Mutating a minibinder against a TriTu family immunity protein

The target is a TriTu family immunity protein from an unclassified Luteolibacter.

Target sequence: MPFHESFPDLISGRGFDSYQSGLVARFKAHRIDYSVTYGAPSPKSAMWLDFETDDAIGRVTLWESGECDMEVLDATTGGDLLREHYEFKTTEEFFATYPKVPLLLRKMRGDILPLKE

Starting binder sequence: DVLDLVEEDYERTKARYGPQVDVVFEDLLRAIRAEGPENYSLSEIDEYFEFVEEFFEAARRAAQ

Co-folded model of the target and the binder:
């Protein structure tokens, strides 16, 4: 079976539900609060992935056009830690790229950052 | 040493999941080079790659 080939399949068809089913437990294991929201279809549908830790809030917004915003805010200062815009041509590009948001949140927990004194 | 581990994991993961892993490993390698490899724990690097692999494994399962 190929990847979901279209953004409408992924969003309006809710194809992302099957993709994420195995990841929810891993988000919880890494203390990342996670939710997905599918938006109203007019004028174009979007999907929001929300990630939250004690340290940061992340959001991935993907439209059926392939446009995507990725944002991470520092929960303490409110400062932007990541603010990127993409115009993906394929869903494969989206799947390869969006993990940078939850991975940044995982990294901020100090598990992979320089921690030596 | 840490860079060697990351490069080995990168090659293994890329062989298993394809070139889409480049985005994640390039960012990690850049960060390690900028901060200095002596400032990273091997066990933390291993845990991070386990999390990375979960994303690509989920994508592979969804494609089946």
């Amino acid at each position: 079976m190929p990847f979901h080939e279209s953004f409408p399949d992924l969003i309006s068809g809710r194809g992302f539900d099957s993709y994420q089913s195995g990841l929810v437990a891993r988000f919880k294991a890494h203390r990342i609060d996670y939710s997905v929201t599918y938006g109203a279809p007019s004028p174009k549908s979007a999907m929001w992935l929300d990630f939250e830790t004690d340290d940061a809030i992340g959001r991935v917004t993907l439209w059926e056009s392939g446009e995507c915003d990725m944002e991470v805010l520092d929960a303490t200062t409110g400062g932007d830690l990541l603010r990127e815009h993409y115009e993906f041509k394929t869903t494969e590009e989206f799947f390869a790229t969006y993990p940078k948001v939850p991975l940044l949140l995982r990294k901020m927990r100090g598990d992979i950052l320089p921690l030596k004194e | 040493d840490v860079l060697d581990l990351v490069e080995e994991d990168y090659e293994r993961t890329k062989a298993r999941y394809g070139p889409q892993v480049d985005v994640v490993f390039e960012d990690l390698l850049r960060a390690i080079r900028a901060e200095g490899p002596e400032n990273y724990s091997l066990s933390e690097i291993d845990e991070y790659f386990e999390f990375v692999e979960e994303f690509f494994e989920a994508a592979r399962r969804a494609a089946q």

All structures and binding effects described here are computed, not measured.

1. Engineered into the starting binder, the F51→M and F55→L mutations loosen predicted binding. Beforehand, these two rings on binder helix 3 share target F27 and L103, with F51 also reaching H30 and F55 reaching L23 and Y98. The variant cannot be placed reliably on the target. Both replacements are hydrophobic, so the patch may need aromatic bulk specifically. The starting design remains the incumbent, the best so far.

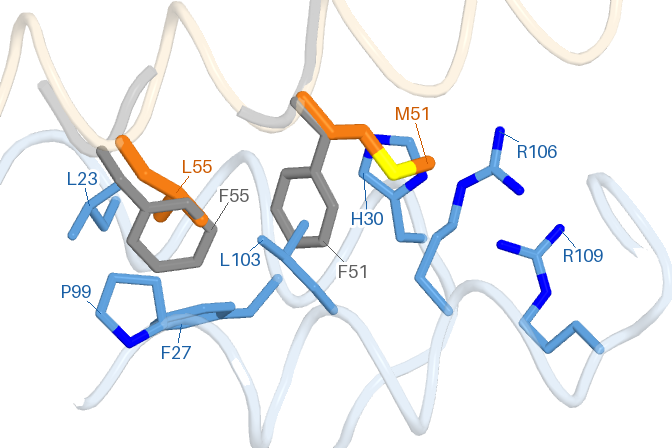
F51→M and F55→L are overlaid on the earlier pose near target F27 and L103, with old side chains gray, new ones orange and target residues blue. Each close-up shows one of several predicted models, with close polar atoms joined by dashes; the discussion ignores those that don't recur across predictions.

2. When Q20→F and E47→S are introduced into the incumbent, predicted binding is weakened. Q20, on helix 2, rests against target A96, while E47, on helix 3, forms a salt bridge with target R106. Serine cannot supply that charge, a plausible cost, although no dependable model shows the new contacts.

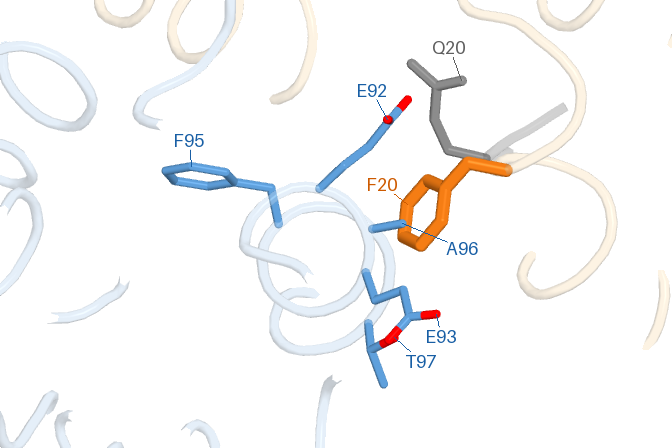
Q20→F is overlaid on the earlier pose near target E93 and A96.

3. Following L28→M and A63→I, the binder is expected to bind more weakly. L28, on helix 2, only grazes target I112, and A63, on helix 3, only grazes target M1 and P2. The variant's placement is uncertain, and such marginal contacts do not explain the loss.

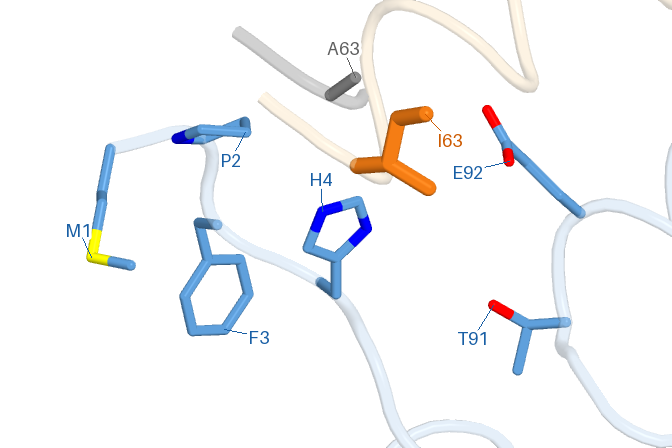
A63→I is shown with target M1, P2, H4 and E92.

4. Owing to D27→E and E47→D, the modelled complex weakens. D27, on helix 2, pairs with target K100, as E47 does with target R106. The mutations keep both charges, yet no clear binding mode emerges. Salt bridges depend on reach too, so one methylene more or less may matter.

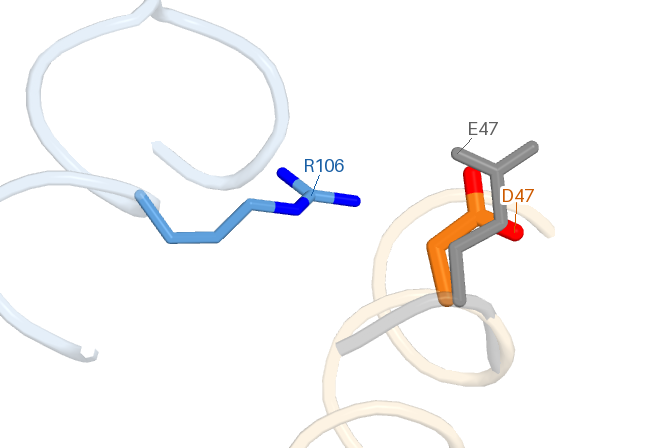
E47→D is overlaid on the earlier pose beside target R106.

5. Engineered into the incumbent, Y48→L and F56→P loosen predicted binding. On helix 3, Y48 lies against target L103 and I112, while F56 brushes target A96. The new contacts are unresolved. Leucine may cover less of the hydrophobic surface, or proline, lacking a backbone NH, may disturb the helix here.

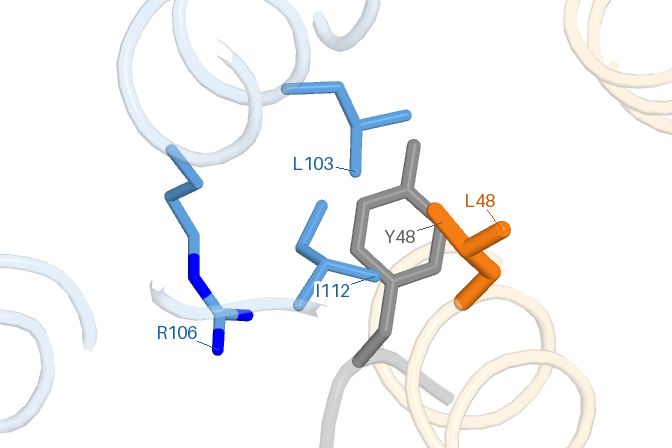
Y48→L is shown with target L103, R106 and I112.

6. When Q20→N and E54→P are introduced, predicted binding is greatly improved. Binder residue 20 moves from target A96 to E93. On helix 3, E54 had a salt bridge with target R26, whereas P54 only skims L23 and R26. The binder shifts, shedding some contacts, such as F51 with target I32, while its V23, L28 and E35 gain target K100, L113 and L115, respectively. Proline may reshape the helix and allow a better overall fit, but neither mutation is tested alone. Both are carried forward.

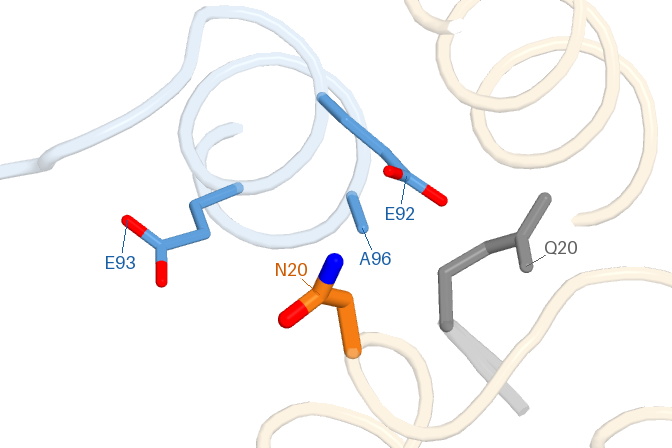
Q20→N is shown with target E92, E93 and A96.

7. Following E8→R and F25→L, the binder is predicted to bind more strongly. Neither position, on helices 1 and 2 respectively, holds a steady target contact before or after, and binder E35 loses a hydrogen bond to the backbone of target K116. The contacts leave this gain unexplained. Both mutations join the incumbent.

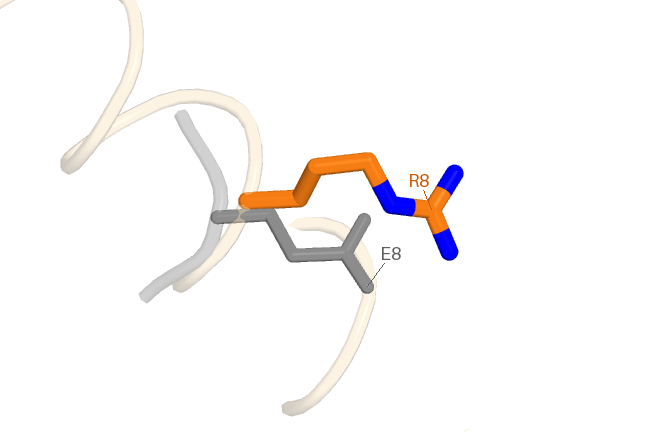
E8→R is shown with no target residue close enough to draw.

8. Owing to A58→E and R61→E, the modelled complex weakens greatly. On helix 3, A58 touches target F95, while R61 hydrogen-bonds to target S18 and lies against Y19. Afterwards the binder shifts: E58 meets target S18 and Y19, E61 has no steady partner, and binder A62 loses its backbone hydrogen bond with target E5. Lost hydrogen bonds and a charge too close to a hydrophobic ring may both contribute.

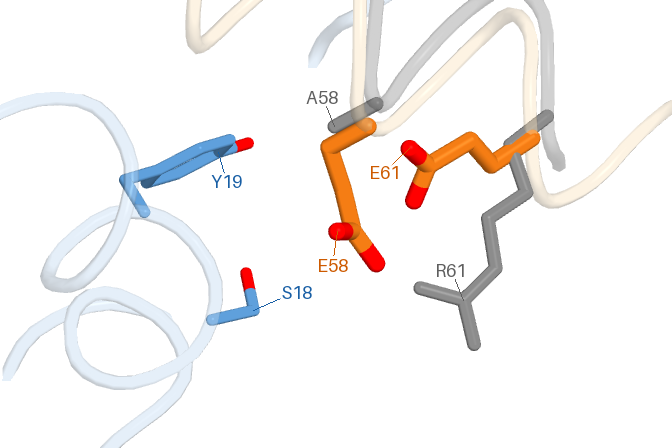
A58→E and R61→E are shown near target S18 and Y19, with the old binder overlaid on the new pose.

9. Engineered into the incumbent, N20→F and Q64→D sharply loosen predicted binding. N20 touches target E93, and the terminal Q64 makes backbone hydrogen bonds with target F3 and H4. The variant has no trustworthy placement. As in round 2, phenylalanine may be too bulky for position 20, though again a second mutation could be responsible.

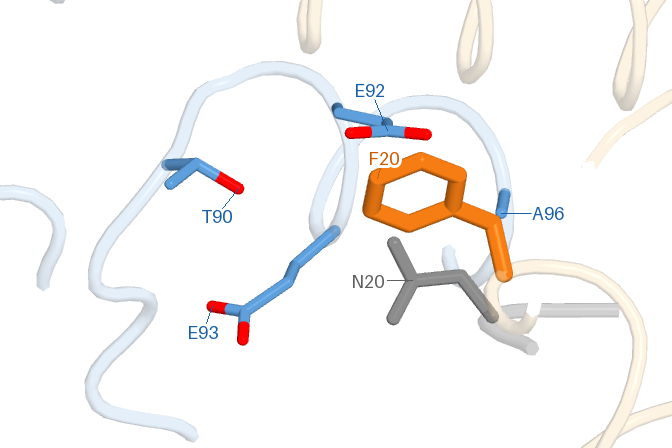
N20→F is overlaid on the earlier pose near target E92, E93 and A96.

10. When F51→M and A62→I are introduced, predicted binding is greatly weakened. F51 sits among target R26, H30, P102, L103, R106 and I112, while A62, late in helix 3, fits against target Y19 and F95. The new contacts cannot be assigned. Flexible methionine may fill the ring's site poorly, consistent with round 1, and isoleucine may crowd the alanine's.

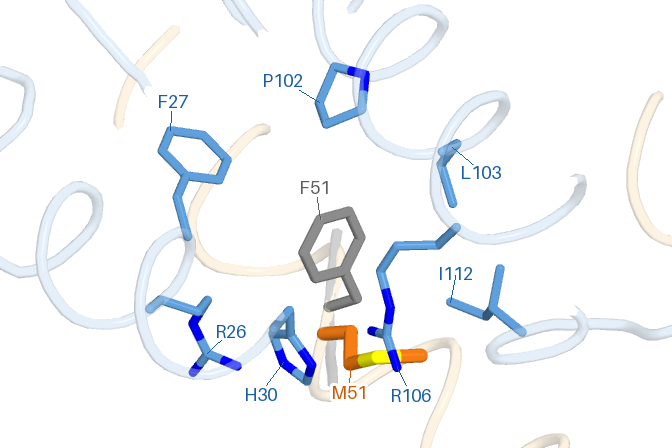
F51→M is overlaid on the earlier pose among target R26, H30, L103 and R106.

11. Following L28→V and A63→Q, the binder is expected to bind far more weakly. V28 retains leucine's contact with target L113. Q63 keeps alanine's backbone hydrogen bond to target H4 and its contact with E92, and now also leans on H4. Elsewhere, binder E44 leaves target P114, and binder E35 approaches the like-charged target E117. Repulsion may contribute, but the local contacts hardly explain so large a loss.

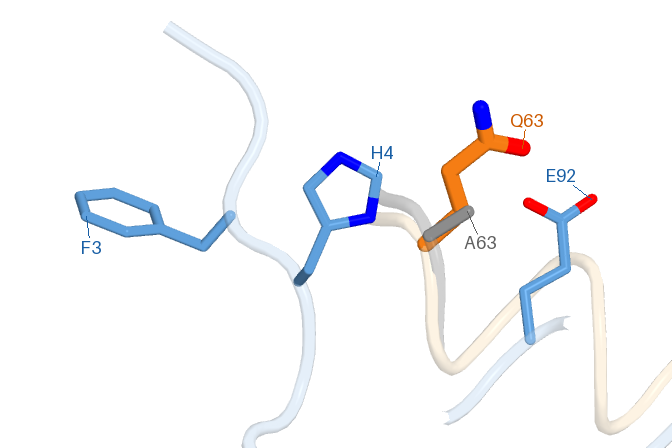
A63→Q is shown with target F3, H4 and E92.

12. Owing to E47→F and Q64→H, the modelled complex weakens severely. E47 pairs with target R106 and touches I112, while Q64 holds target F3 and H4 through its backbone. No reliable arrangement emerges for the variant. Serine, aspartate and phenylalanine at 47 all appear in losing pairs, suggesting that glutamate's charge and length both count.

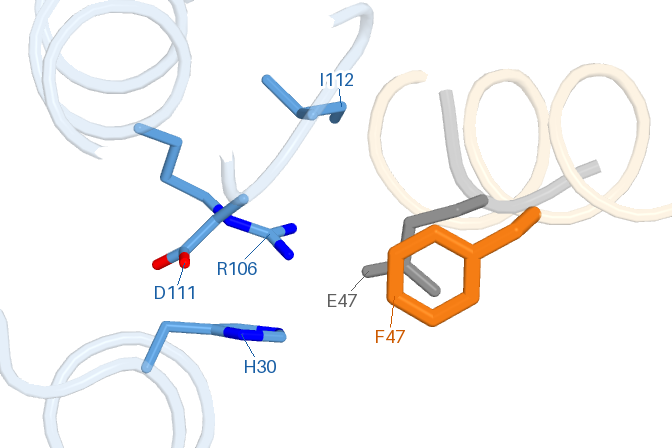
E47→F is overlaid on the earlier pose near target R106 and I112.

13. Engineered into the incumbent, V23→E and L28→V greatly loosen predicted binding. On helix 2, V23 nestles against target T97 and K100, and E23 exchanges that packing for a salt bridge with K100. V28 still touches target L113, but binder N20 and N39 lose target E93 and K116, respectively. The new ion pair may not repay the lost packing, although L28→V, shared with round 11, is also suspect.

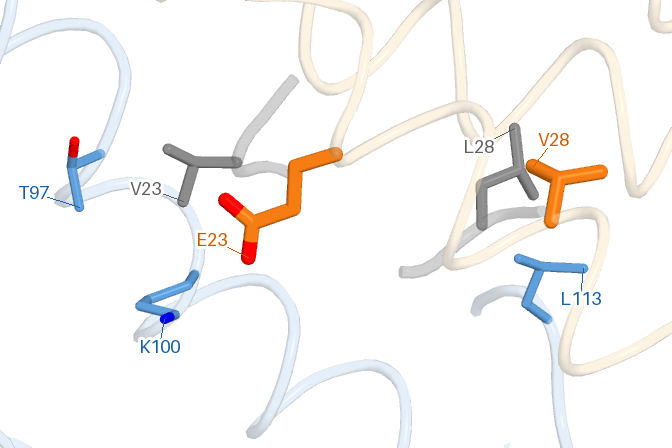
V23→E and L28→V are shown with target T97, K100 and L113.

14. When P54→Y and A58→V are introduced, predicted binding is much weakened. P54 makes only glancing contact with target L23 and R26, and A58 sits against target F95. The variant's position is uncertain. Removing proline may undo a useful helix shape, and valine, like glutamate in round 8, may be too large at 58.

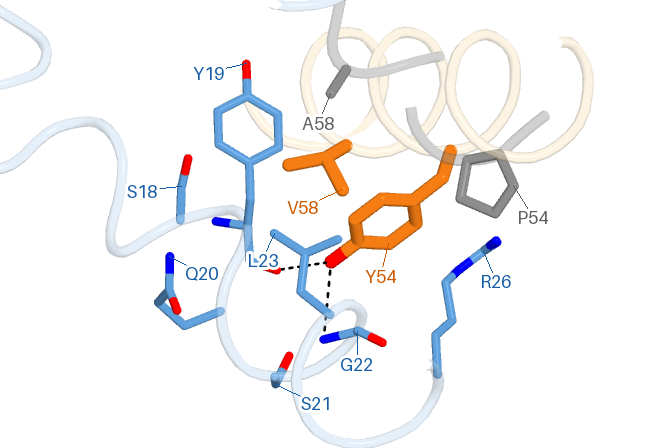
P54→Y and A58→V are overlaid on the earlier pose near target Y19, L23 and R26.

15. Following E44→R and E50→L, the binder is predicted to bind far more weakly. On helix 3, E44 touches target P114 and forms a salt bridge with K116, whereas E50 scarcely reaches target R26. The model offers no dependable new contacts, but arginine at 44 would plausibly turn attraction to the lysine into repulsion.

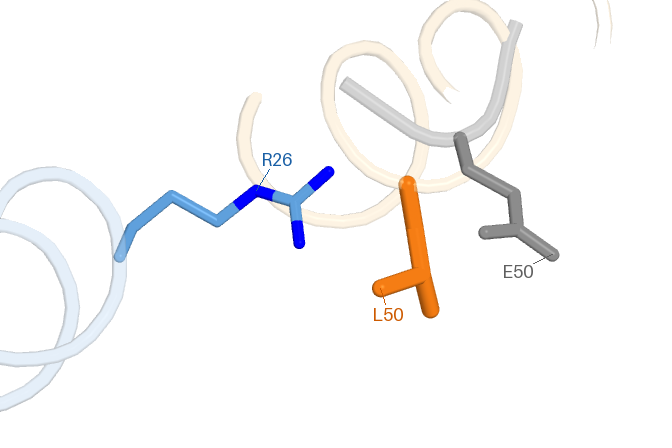
E50→L is shown beside target R26.

16. Owing to Y48→R and V52→L, the modelled complex weakens greatly. On helix 3, Y48 covers target L103, I112 and L113, and V52 also meets L103. The variant sits differently: R48 touches L103 and hydrogen-bonds to the backbone of target A96, while L52 meets target F95 and P99. A charged side chain probably suits the original hydrophobic patch poorly.

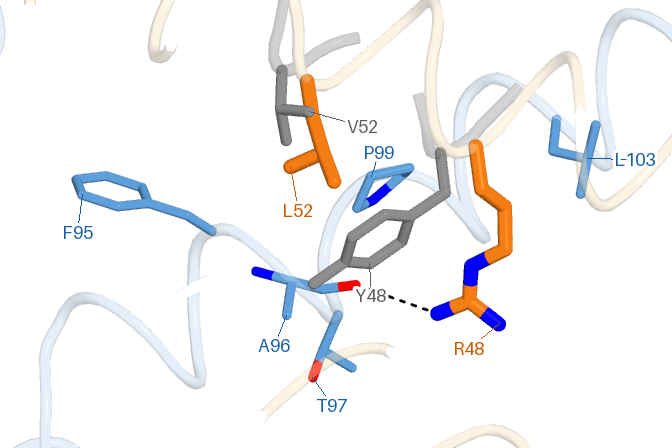
Y48→R and V52→L are shown near target F95, A96, P99 and L103, with the old binder overlaid on the new pose.

The best design is the incumbent from round 7, carrying E8→R, Q20→N, F25→L and E54→P. It is predicted to bind far better than the start, and its interface is modelled with confidence.

Final binder sequence: DVLDLVERDYERTKARYGPNVDVVLEDLLRAIRAEGPENYSLSEIDEYFEFVEPFFEAARRAAQ

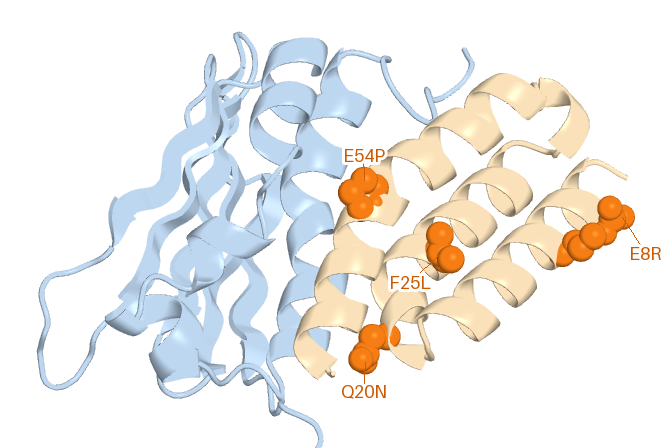
The final complex shows the target in pale blue and the binder in pale orange, with side chains that differ from the start as orange spheres.

The predictions favor an aromatic core on binder helix 3, with Y48, F51 and F55 covering the surface around target L23, F27, L103 and I112. Beside it, they favor hydrophobic V23 and L28 on helix 2, and glutamates at binder 44 and 47 facing target K116 and R106. Toward the binder's C-terminus, they favor small alanines at 58, 62 and 63, arginine at 61 for target S18, and a backbone that hydrogen-bonds with target F3, H4 and E5. They also favor binder N20 with P54, and R8 with L25, although these pairs make little or no direct contact.

Because mutations come in pairs, each single-position preference is an inference. With that caution, the predictions argue against replacing the core rings, shortening, neutralizing or reversing the two glutamates, enlarging those alanines, placing a bulky ring at 20, or putting charge at 23 or 48.